An exposed isoleucine on a helix sits at the centre of this site on the DUF2007 domain-containing protein from Myroides. The binder is a nanobody. All structures and binding outcomes here are computed predictions, not measurements.

Target: MSHKKLFAGSEIMVLAVRNLLEENNIPYIIRDDIESAIRVGYGTLDKAVHVLVEEENLDRAKALLEENDLRE

Starting nanobody: EVQLVESGGGLVQPGGSLTLSCAASGFTFSNYHMAWYRQAPGKKRELVAGILTNGRTVYMDSVKGRFTISRDNAKNSVYLQMNSLRAEDTAVYYCAADFDISRYYGGRNNYWGQGTLVTVSS

Predicted structure:
């Protein structure tokens, strides 16, 4: 089973993405990993929650996010 | 100075209703996503409901159909209508603001209120 990153963002944005995927019957996984990034020039890196979907659903999920103005 | 001031908490019986209000000042309200979080004793703070700058609303599963978040940009206020309250809804509820424009700039400006206690007990 191959899961791909669909979205990373704040808790509020991730909940919006989750609600949309559920409405469209797209299964997803949530990962609370803190993705490492260079902090120089950006200050404190905010924790990002990751939404992952199966590869077969990735294009459909991306189209849904775009239609609903949900972007990173 | 940023302020978020919650009100409307109290003691209510199971099945009852409460309306929480949050008055905001000190920032451009329309540029922020607004949210209600709650924290029960001994538990982590959790996101209950959010309302984006474009008006989209989001809810955690356990409150869908029972809670309604709304905002009034003219009054710089956000509200949480809580219906069909249950014992597990007992918590301190916090109003929060999340900056919409960019996550690339350091120090996301998450502002928090002092909280208002909701107790659901028979």

Numbering runs sequentially along each chain. The isoleucine is target I12, initially covered by binder H33, A35, L47 and D98. Each mutant is built on the template, meaning the best design so far, and swaps always name binder residues.

## Mutant 1: position 59

There is reason to expect that Y59->L leaves binding about unchanged. In CDR2, the Y59 backbone hydrogen-bonds to target N19, while leucine only grazes target L15 and N19. The bond seems dispensable in this template, which is kept.

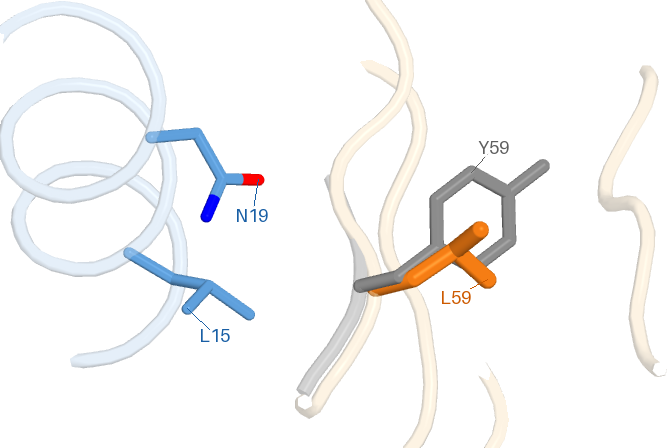
Y59->L near target L15 and N19, with the old side chain gray, the new one orange and target residues blue. Each close-up shows one of several predicted models, with close polar atoms joined by dashes; the text follows the consensus of the predictions, so the two can differ.

## Mutant 2: positions 52 and 58

With L52->I and V58->I, the binder likely ranks below the template. These CDR2 residues keep their target partners, M13 for position 52 and L15 and A16 for 58. However, the pose shifts, separating binder L47 from target L15 and breaking the bond to target N19. Neither swap is kept.

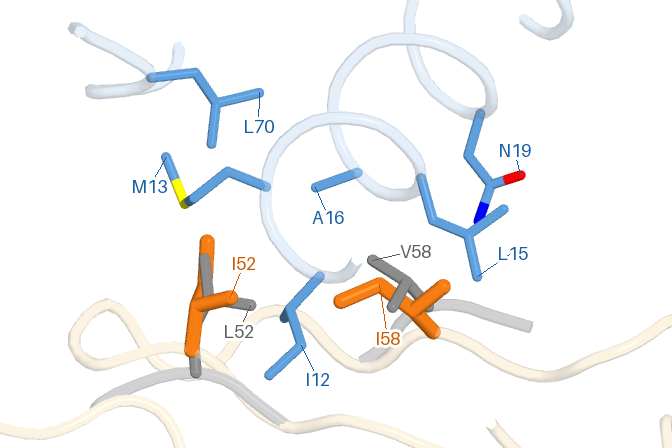
L52->I and V58->I near target M13, L15 and A16.

## Mutant 3: positions 52 and 107

Predicted binding for L52->Y with G107->Y is far weaker than the template's. L52 rests against target M13, while G107 in CDR3 has no stable contact. The mutant cannot be placed reliably, perhaps because tyrosine fits poorly beside M13.

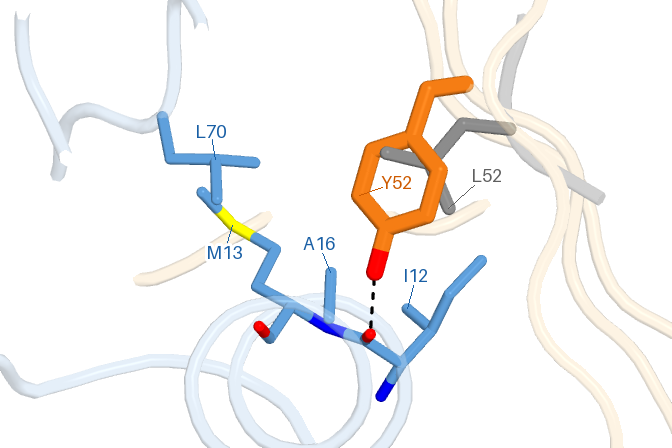
L52->Y near target I12, M13 and A16.

## Mutant 4: positions 106 and 108

Once G106->T and R108->G are introduced, modelled binding stays about the same. Neither original CDR3 residue holds the target steadily, and in the shifted pose T106 only brushes target T44. The template stands.

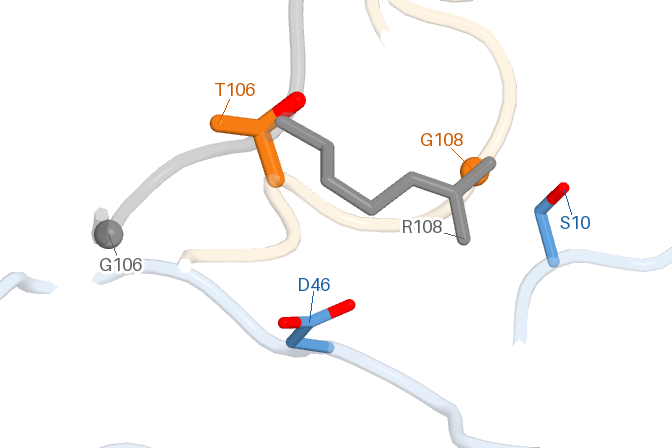
G106->T and R108->G near target S10 and D46, with the old binder overlaid on the new pose.

## Mutant 5: positions 52 and 103

With L52->Y and R103->L in place, the binder is predicted to fall far short of the template. The swaps replace a partner of target M13 and an arginine bonded to the backbone of target A8. No reliable pose emerges, and either change could contribute.

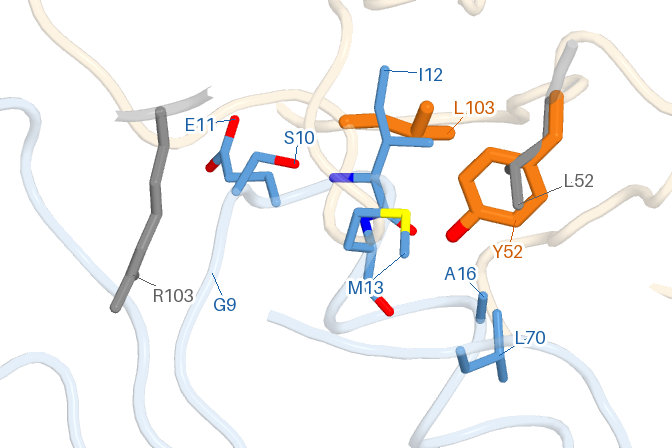
L52->Y and R103->L overlaid on the earlier pose, near target G9, I12 and M13.

## Mutant 6: position 56

R56->L roughly matches the template in the predictions. The CDR2 arginine hydrogen-bonds to target N68. Leucine instead lies against target L70, and binder N54 gains a bond to the N68 backbone, plausibly an even trade. The template keeps arginine.

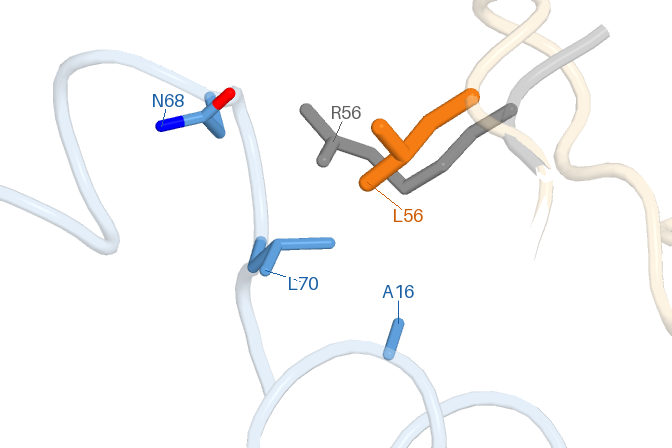
R56->L near target N68 and L70.

## Mutant 7: positions 58 and 106

V58->F with G106->W is expected to make binding neither stronger nor weaker. F58 reaches target N19 as well as L15 and A16, while W106 finds no lasting partner. The pose moves and binder L52 leaves target M13, which may cancel any gain.

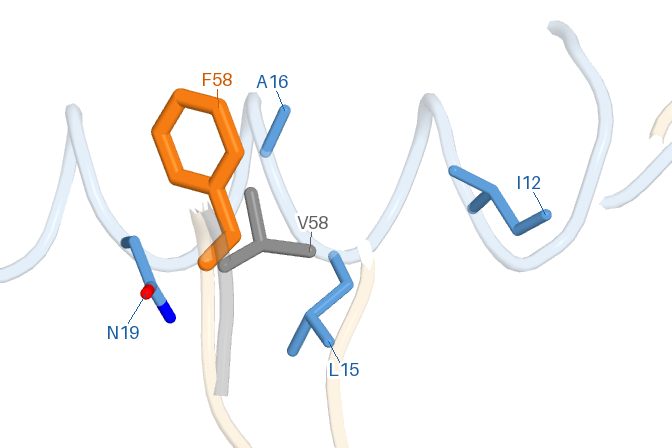
V58->F near target L15, A16 and N19.

## Mutant 8: positions 52 and 105

With L52->N and Y105->L, the binder likely ranks far below the template, and its placement is uncertain. Y105 has no steady contact to lose, so the likelier cause is a polar amide replacing leucine against the hydrophobic target M13.

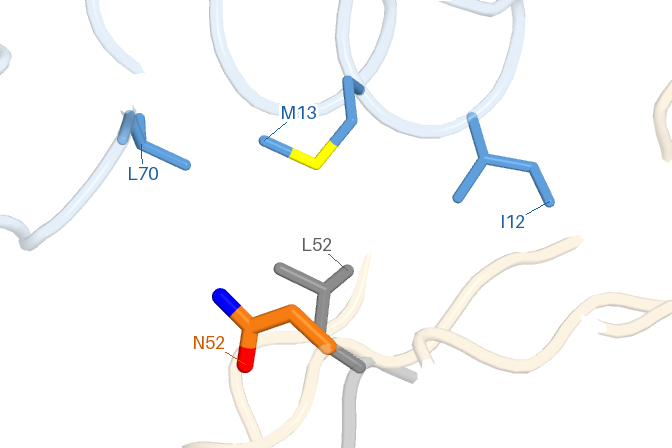
L52->N near target I12, M13 and L70.

## Mutant 9: positions 52 and 98

Computed binding for L52->Y with D98->Q is much weaker than the template's. Besides changing the partner of target M13, this replaces a CDR3 aspartate that bonds to target S10 and touches I12. Every mutant with Y52 has lacked a dependable pose, casting suspicion on the tyrosine. The starting design remains the template.

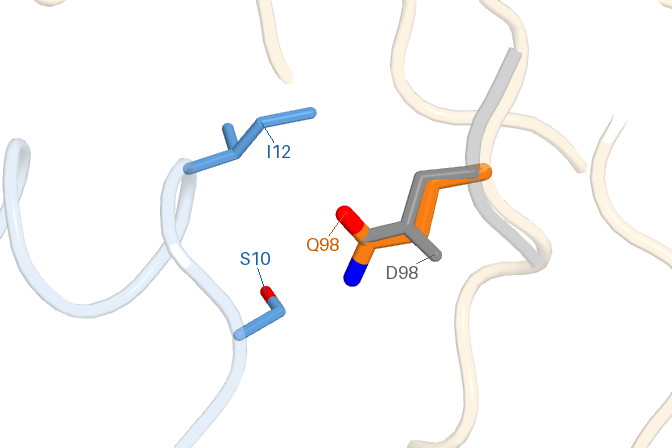
D98->Q overlaid on the earlier pose, near target S10 and I12.

## Mutant 10: positions 58 and 104

Once V58->L and Y104->R are introduced, the nanobody is predicted to bind more tightly. Leucine keeps valine's contacts with target L15 and A16, and its extra reach may fill that hydrophobic patch better. Position 104 loses a faint touch on target Y42, the pose shifts, and binder R56 gains target L70. Both swaps enter the template, their contributions unresolved.

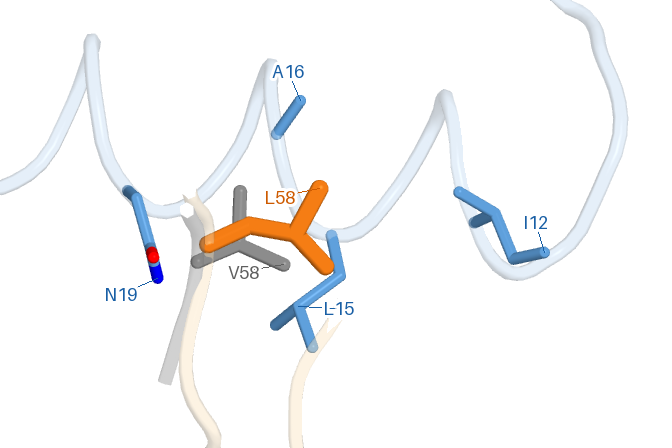
V58->L near target I12, L15 and A16.

## Mutant 11: positions 52 and 56

With L52->V and R56->N in place, the modelled binder greatly underperforms the template and has no trustworthy pose. Both side chains shorten, so position 52 may fall short of target M13, and 56 of target N68 and L70.

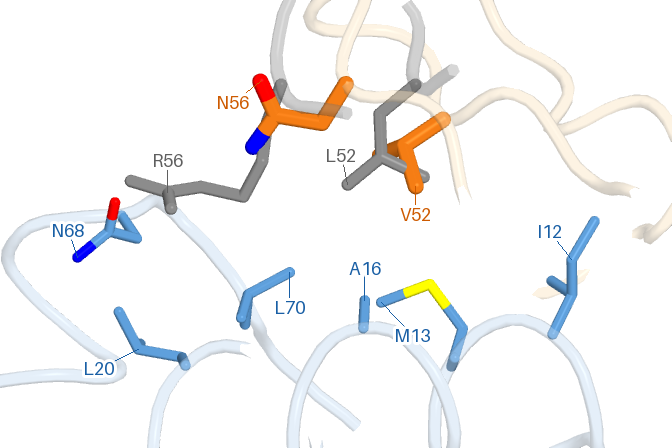
L52->V and R56->N near target M13, N68 and L70.

## Mutant 12: position 101

I101->T outperforms the template in the predictions and is carried forward. The CDR3 isoleucine has no stable contact, and threonine just grazes target E72 in a shifted pose. A small polar residue may suit this acidic neighbour, though so faint a contact explains little.

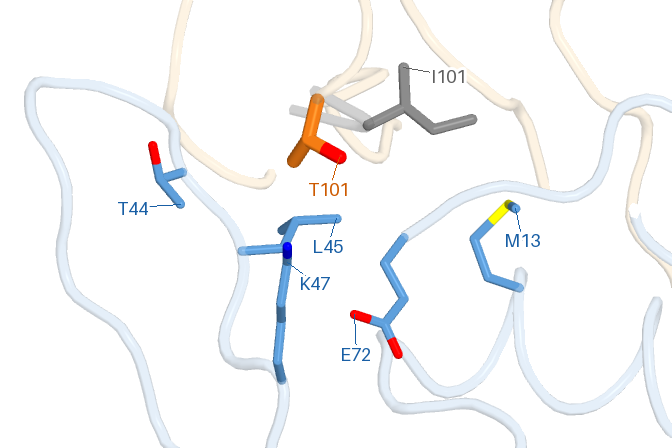
I101->T near target M13, L45 and E72.

## Mutant 13: position 59

On the current template, Y59->L is expected to make binding far weaker. The backbone bond to target N19 disappears, and leucine makes no lasting contact. The same swap is neutral in mutant 1, so the shifted pose may depend more on this residue.

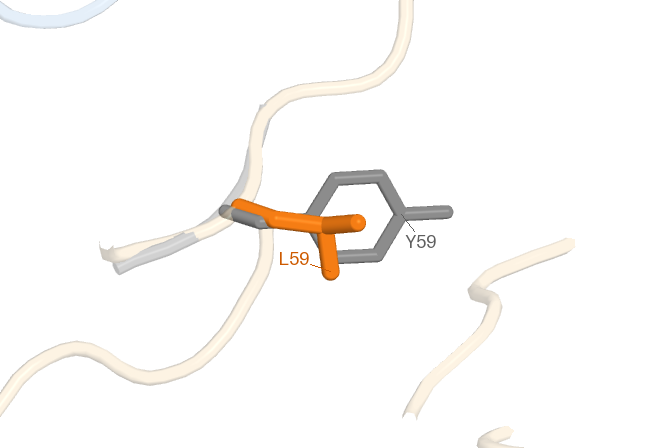
Y59->L, with the old binder overlaid on the new pose and no target residue close enough to draw.

## Mutant 14: positions 109 and 110

With N109->D and N110->D in CDR3, the binder likely ranks alongside the template. Position 109 has no steady partner either way. Position 110 trades packing against target L45 for a negative charge near target D46, at no evident cost. Neither swap is kept.

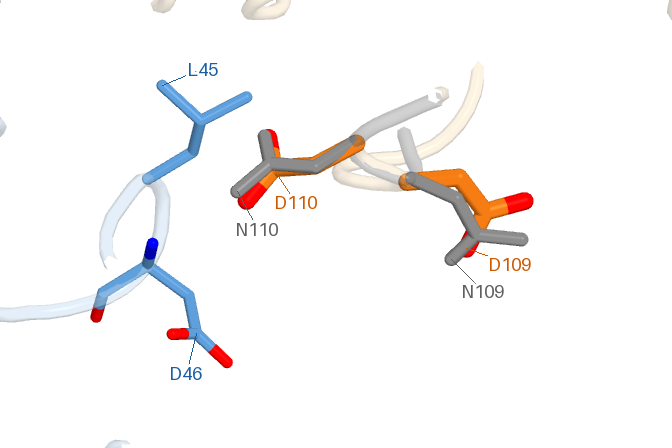
N109->D and N110->D near target L45 and D46, with the old binder overlaid on the new pose.

## Mutant 15: positions 59 and 110

Predicted binding for Y59->R with N110->Y is weaker than the template's. R59 keeps the backbone bond to target N19. Y110 leaves target L45 to lie against S10 and I12, bonding to the backbone of E11 and I12. The pose shifts and binder K64 loses its salt bridge to target E22, which may outweigh those additions.

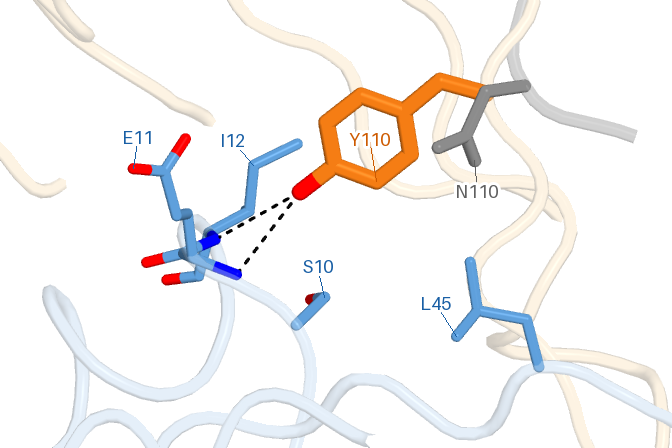
N110->Y near target S10, E11, I12 and L45.

## Mutant 16: positions 98 and 104

Once D98->L and R104->Y are introduced, modelled binding tightens, and both swaps enter the template. L98 gives up the bond to target S10 but offers target I12 a hydrophobic neighbour in place of a charge. Binder H33 and L52 close onto I12 as binder A35 leaves it, and binder N54 bonds to the backbone of target D69. Position 104 has no stable contact either way, though its part cannot be excluded.

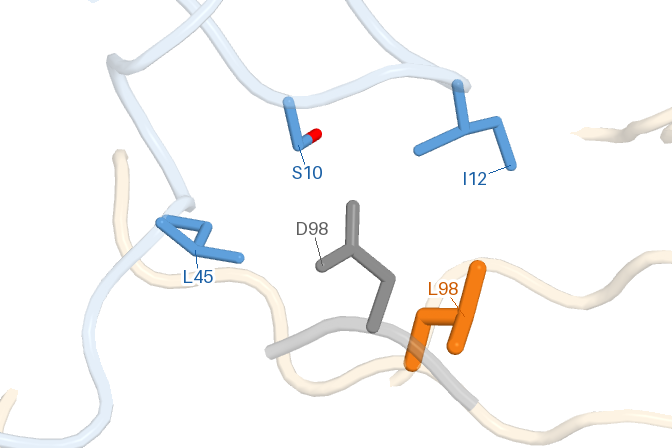
D98->L near target S10, I12 and L45.

## Mutant 17: positions 56 and 101

With R56->D and T101->K in place, the binder is predicted to trail the template badly, with no reliable pose. In the template, R56 forms a salt bridge with target E23 and contacts N68 and L70, while T101 hydrogen-bonds to target D46. Aspartate may repel E23, and lysine may be too long to replace threonine.

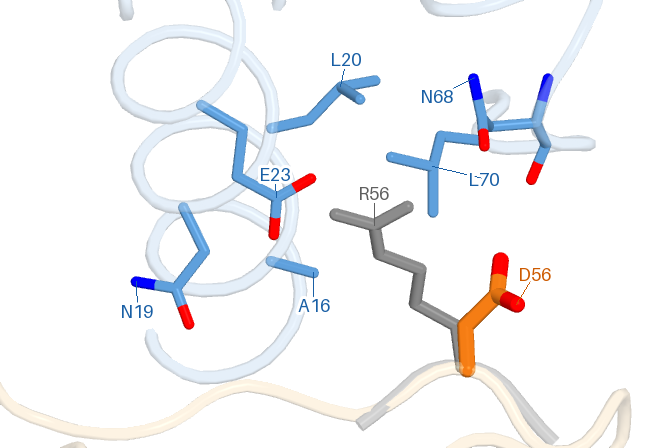
R56->D overlaid on the earlier pose, near target E23, N68 and L70.

## Mutant 18: positions 58 and 98

L58->F with L98->F underperforms the template in the predictions. Both rings keep the leucines' contacts, including target I12, and F58 adds target N19. However, binder L52 loses I12 and binder N54 loses target D69, suggesting that the added bulk displaces other contacts.

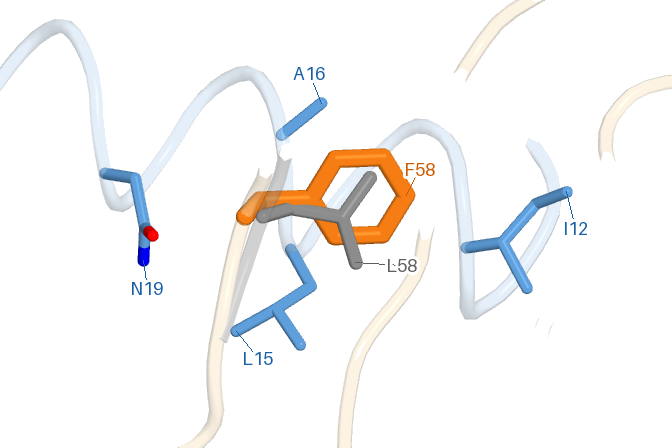
L58->F near target I12, L15, A16 and N19.

## What the target wants

The best design is mutant 16, predicted to bind far better than the start, with a confidently modelled interface. It carries V58->L, D98->L and I101->T, with position 104 back at tyrosine.

Final nanobody: EVQLVESGGGLVQPGGSLTLSCAASGFTFSNYHMAWYRQAPGKKRELVAGILTNGRTLYMDSVKGRFTISRDNAKNSVYLQMNSLRAEDTAVYYCAALFDTSRYYGGRNNYWGQGTLVTVSS

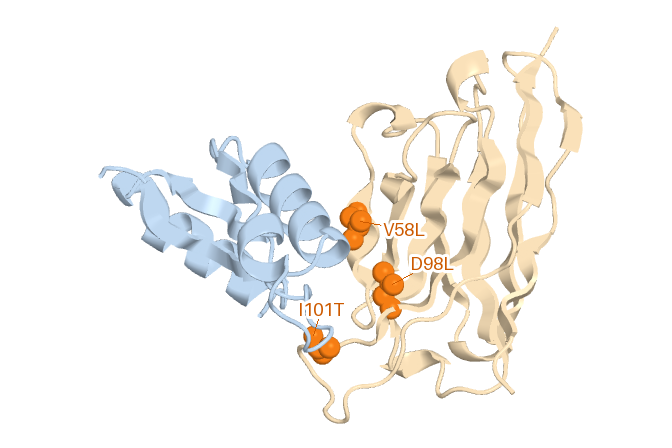
The final complex, with the target pale blue, the binder pale orange and side chains that differ from the start as orange spheres.

The predictions favor medium-sized hydrophobic side chains over target I12, M13, L15 and A16: leucines at binder 52, 58 and 98, beside the unchanged H33 and L47. At the acidic rim they favor polar partners, with binder T101 meeting target D46 and binder R56 meeting target E23, although leucine is tolerated at 56 in the starting design. Binder Y37, K64 and R103 pair with target E11, E22 and D69 respectively, and binder Y59 holds target N19 through its backbone.

The predictions argue against replacing L52, putting rings at both 58 and 98, or combining an acid at 56 with lysine at 101, though all of these warnings come from paired swaps. They also favor keeping Y59, which shows that a swap tolerated in one template can be costly in another.